The target is cytochrome c from Gammaproteobacteria.

Target sequence: MKTLTKTLAVSAVSLMVFSASAQVASSEKQAARATETRQAVFKLLGANMGPLGGMARGKVPFDAQLAEKHATRINQLSLMIGDYTALDTSKFKTNTEALDKVWTDRASFEKHINDLTDASANLMKVAASGNEGEIKKAIGGVGKTCGGCHDNFKKD

Starting minibinder: EKFTRESFEDLLDEFGVVSESDRKFFIELYELMKQYEDADDEFLRGVMRFMISMMIILMGIEVKKKKK

All structures here are computed, as is every judgment of whether a substitution strengthens, weakens or preserves binding; nothing is measured.

Entry for binder substitution F25->S: a predicted regression from the starting sequence. F25, in helix 2, rests against target Q39 and K43, and with serine the model cannot place the binder reliably. A small polar group probably cannot cover those long side chains as the ring does.

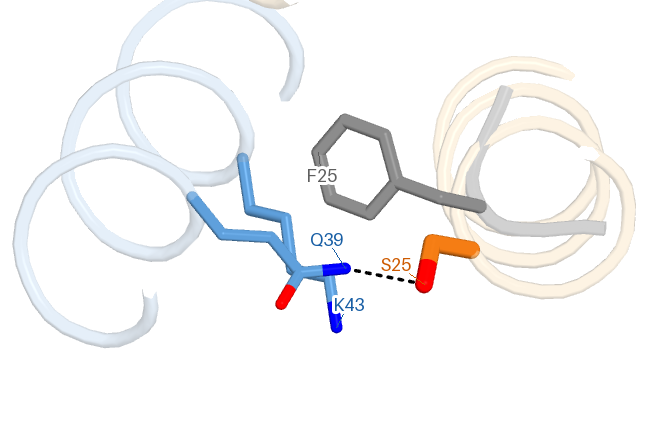
F25->S beside target Q39 and K43, with the old side chain gray, the new one orange and target residues blue. Here and below, any dashes link polar atoms that lie close in one sampled model; the description keeps to bonds found in a majority of the models.

The F43->D candidate is predicted to be detrimental. Binder F43, in helix 3, fills a nonpolar patch formed by target M49, G53, I139, V142 and G143. Aspartate gives no dependable pose, plausibly because it trades hydrophobic contact for a poorly solvated charge.

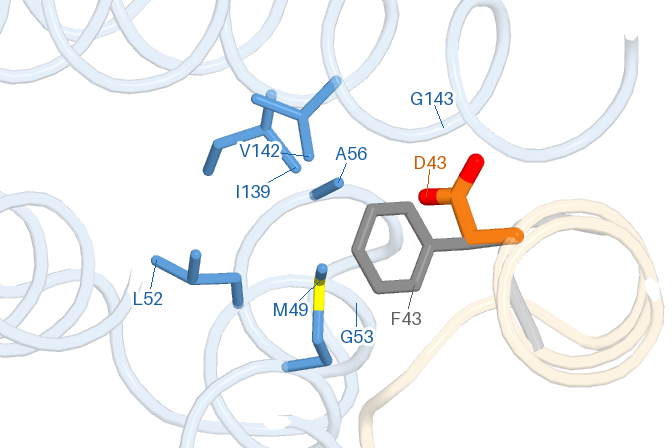
F43->D laid onto the parent's pose, near target M49, G53, I139, V142 and G143.

After L58->R/E62->M/K68->R, the binder is expected to bind more loosely. L58, in helix 3, touches target F42, T85 and F109, and its backbone hydrogen-bonds to target R38. In the binder's tail, E62 only grazes target N95 and K68 has no lasting partner. The candidate's placement is uncertain. Arginine among aromatic rings is the likeliest cause, although it is not tested alone.

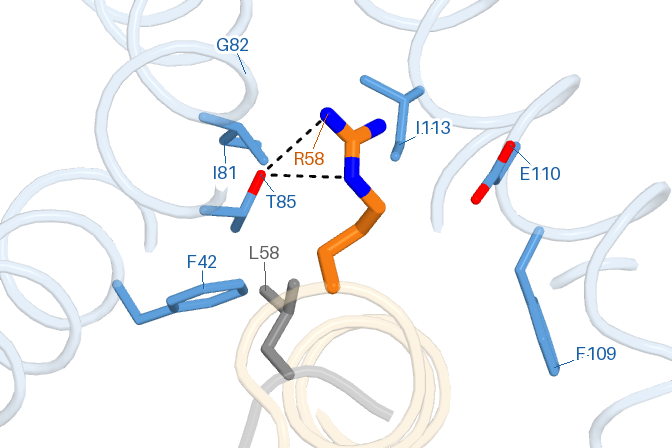
L58->R among target F42, T85, F109 and I113.

According to the structural model, L58->A increases binding. Alanine keeps the backbone bond to target R38 and the contact with F109, while giving up F42 and T85. Binder M54 gains target H112, and binder K65 leaves target E97. The smaller side chain may let helix 3 settle more comfortably. This candidate becomes the parent sequence.

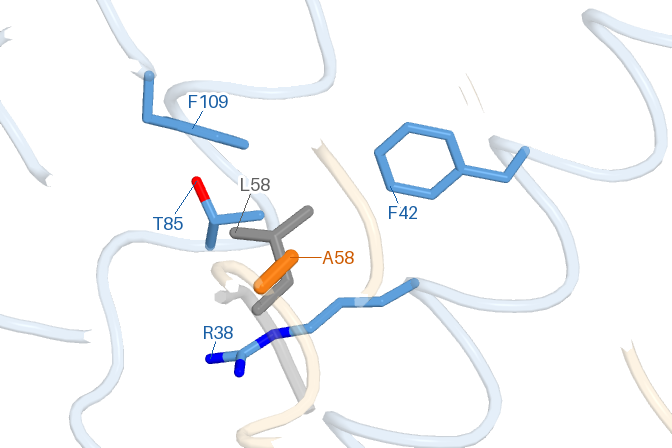
L58->A with target R38, F42, T85 and F109.

Entry for E37->G: a predicted improvement on the parent sequence. In the loop between helices 2 and 3, E37 has no persistent target contact, and glycine merely brushes target K59. Binder V63 also picks up target L99. These contacts explain little, though glycine may ease the turn. The substitution is carried forward.

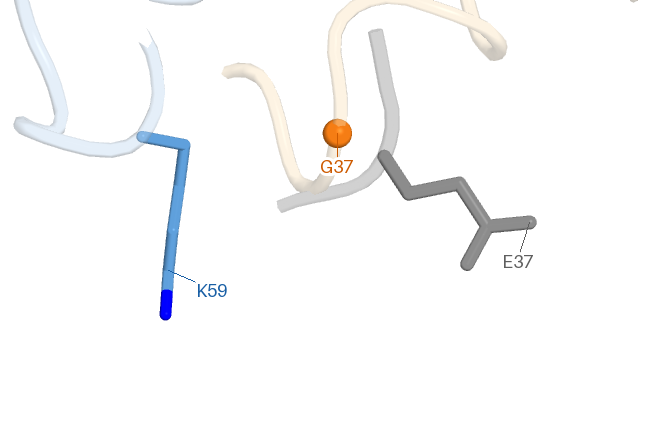
E37->G near target K59.

For D38->E, the computed verdict is inconsequential. Binder D38 lies against target K59, whereas the longer glutamate finds no regular partner, and the contact between binder V63 and target L99 disappears. Neither contact seems to matter much, and the parent sequence stays.

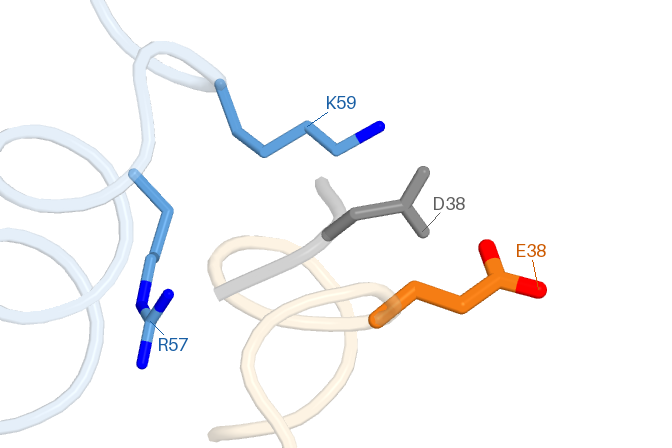
D38->E near target R57 and K59.

After L32->I/A39->S/G46->D, the binder is predicted to bind tighter. In helix 2, isoleucine retains leucine's contact with target A47 and adds K43. In the loop, serine loses alanine's contact with target G53. In helix 3, aspartate settles against target G147, where glycine only skims G143, C146 and G147.

Elsewhere, binder D38 forms a salt bridge with target K59 and binder E62 meets target N95, while binder F50 and V63 lose target I113 and L99, respectively. The gain cannot be assigned to any one substitution, and all three enter the parent sequence.

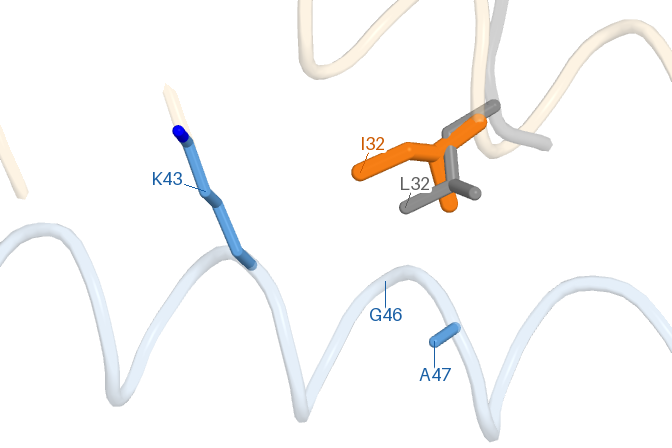
L32->I beside target K43, G46 and A47.

According to the model, D38->A increases binding by a large margin. The salt bridge to target K59 goes, but alanine sits against target G50, makes a backbone-to-backbone hydrogen bond with it, and bonds through its backbone to K59. Binder S39 now reaches target R57, and binder F50 regains target I113. The gain comes despite binder K34 nearing the like charge of target K59, and binder Y36 and I57 losing target G50 and V102.

A small, uncharged residue seems to let the loop approach the target backbone in a way that neither acid does. This is the new parent sequence.

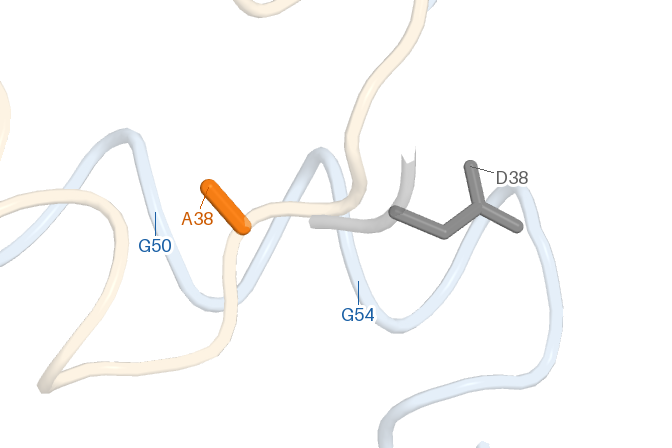
D38->A near target G50 and G54, with the old binder laid onto the new pose.

Entry for S39->E: a predicted regression from the parent sequence. Serine touches target R57, whereas glutamate shifts to K59. Binder K34 is no longer close to that lysine, but binder A38 loses its backbone bond to it. Although an acid looks suited to these basic neighbors, it may disturb the loop's close fit. S39 stays.

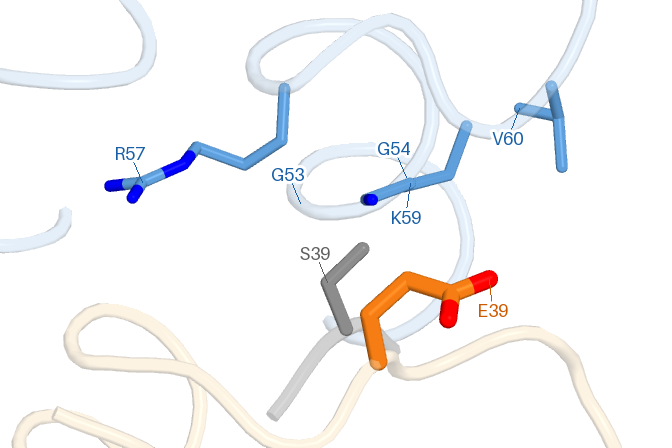
S39->E beside target R57, K59 and V60.

The M54->G candidate is computed to be strongly detrimental. Binder M54 reaches from helix 3 into a pocket lined by target F42, F109, H112, I113 and C149. With glycine, no convincing complex emerges, presumably because the pocket is left empty and the helix becomes more flexible.

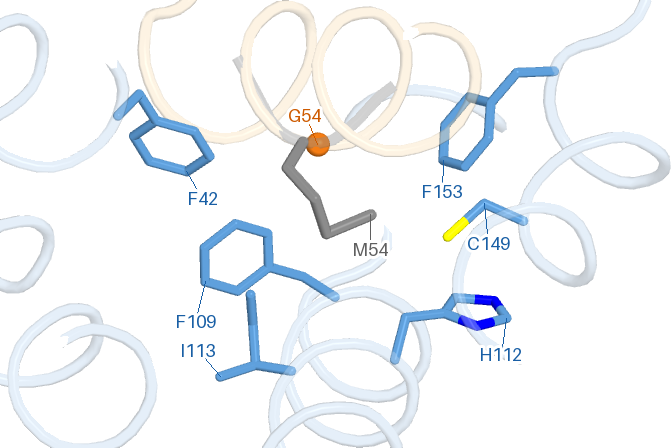
M54->G laid onto the parent's pose, among target F42, F109, H112, I113 and C149.

After D46->W, the binder is expected to bind much more loosely. Binder D46 lies against target G147, and the tryptophan candidate has no reliable docking position. Glycine and aspartate are both accommodated here, which suggests that the indole is too bulky for this close approach between helices.

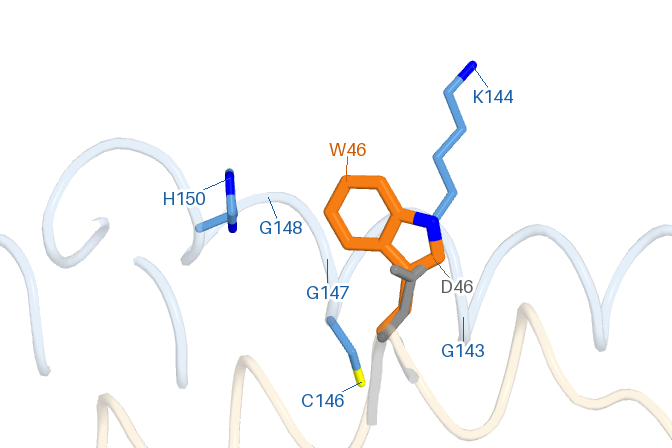
D46->W laid onto the parent's pose, near target G143, C146, G147 and H150.

According to the model, A58->G sharply decreases binding. In the parent sequence, A58 touches target T85 and F109 and bonds through its backbone to R38; with glycine, the pose becomes uncertain. Alanine outperforms leucine here, but shrinking further probably sacrifices both a useful methyl contact and helix stability.

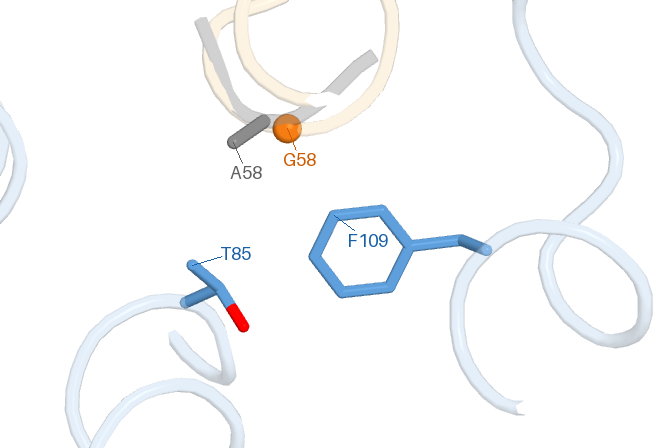
A58->G laid onto the parent's pose, beside target T85 and F109.

Entry for M54->E: a large predicted regression from the parent sequence. The model no longer finds a trustworthy pose. Glutamate has much of methionine's reach, but would bury a charge near target F42, F109 and I113. Together with the glycine result, this suggests that the pocket needs nonpolar filling.

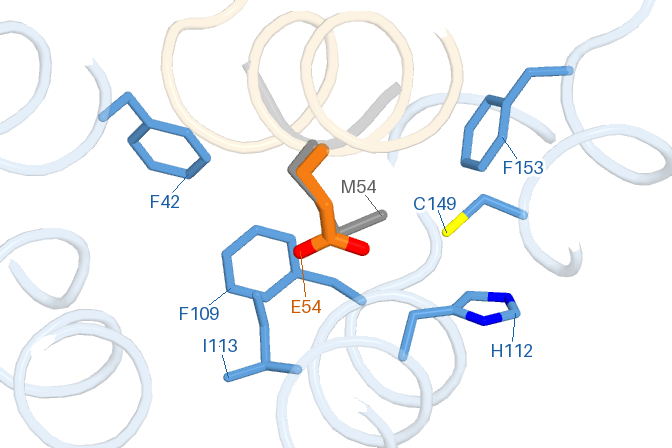
M54->E laid onto the parent's pose, among target F42, F109, H112, I113 and C149.

For F50->N/M51->Y/S53->Y, all in helix 3, the computed verdict is strongly detrimental. F50 nestles among target H112, I113, L116, C146 and C149, whereas asparagine hydrogen-bonds to the backbone of G143 and K144. Y51 keeps methionine's contacts with target F42 and L45, and both touches G46 and bonds to its backbone. Y53 exchanges serine's contact with target F153 for H112 and a hydrogen bond to S108.

Binder I57 trades target F153 for V102, and binder E62 bonds to target T94, while binder D46 and M54 lose target G147 and I113. The new hydrogen bonds apparently cannot repay the lost hydrophobic packing, though no single substitution can be blamed.

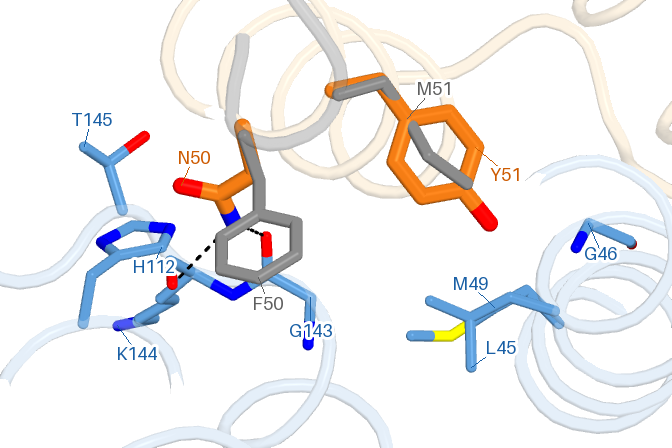
F50->N and M51->Y near target L45, G46, H112, G143 and K144.

After E1->R, the binder is predicted to bind as before. Neither residue at the N-terminus holds a contact with the target, which probably explains why reversing the charge matters so little. The parent sequence keeps E1.

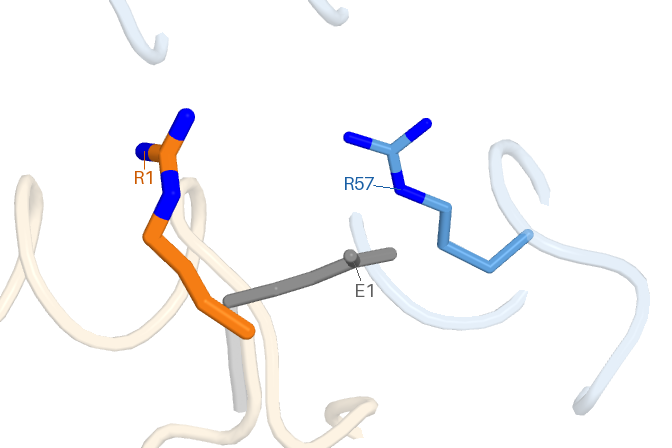
E1->R, drawn with target R57.

According to the model, Y36->I/M51->Y/M54->V greatly decreases binding. In the parent sequence, Y36 in helix 2 covers target A47 and P51, M51 meets target F42 and L45, and M54 fills the pocket beside target F109. The candidate cannot be docked with confidence. Valine may be too short for that pocket, isoleucine lacks tyrosine's flat face, and Y51 adds bulk, but their effects are not separable.

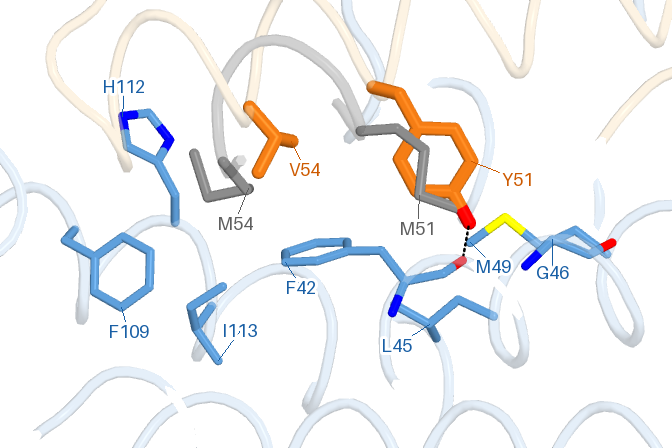
M54->V and M51->Y among target F42, L45, F109, H112 and I113.

The best design is the parent sequence reached with D38->A, carrying L32->I/E37->G/D38->A/A39->S/G46->D/L58->A. Its interface is modelled with confidence, and it is predicted to bind far better than the starting minibinder.

Final sequence: EKFTRESFEDLLDEFGVVSESDRKFFIELYEIMKQYGASDDEFLRDVMRFMISMMIIAMGIEVKKKKK

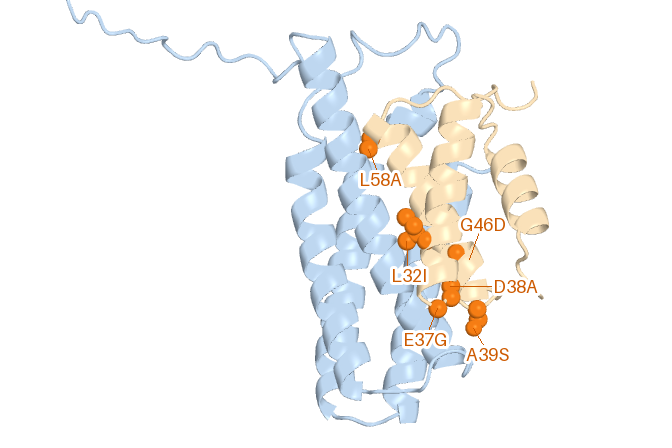
The final complex, with the target pale blue, the binder pale orange and side chains that differ from the start shown as orange spheres.

Against this target, the predictions favor a hydrophobic face on binder helix 3. That means an aromatic residue at 43 for the patch around target M49 and I139, and a long nonpolar one at 54 for the pocket around target F42, F109 and I113. Binder F50 and M51 belong to the same face and look worth keeping, although they are changed only in combinations. On helix 2, the model prefers phenylalanine to serine at 25, over target Q39 and K43.

Where the chains come close, the predictions favor small residues: alanine at binder 58 beside target F109, glycine at 37, serine over glutamate at 39, and especially alanine at 38, where the backbone bonds to target G50 and K59. They disfavor charge at the nonpolar sites, glycine at 54 or 58, and a bulky ring at 46. Close backbone fit and hydrophobic packing appear to count for more than adding acids opposite the target's basic residues.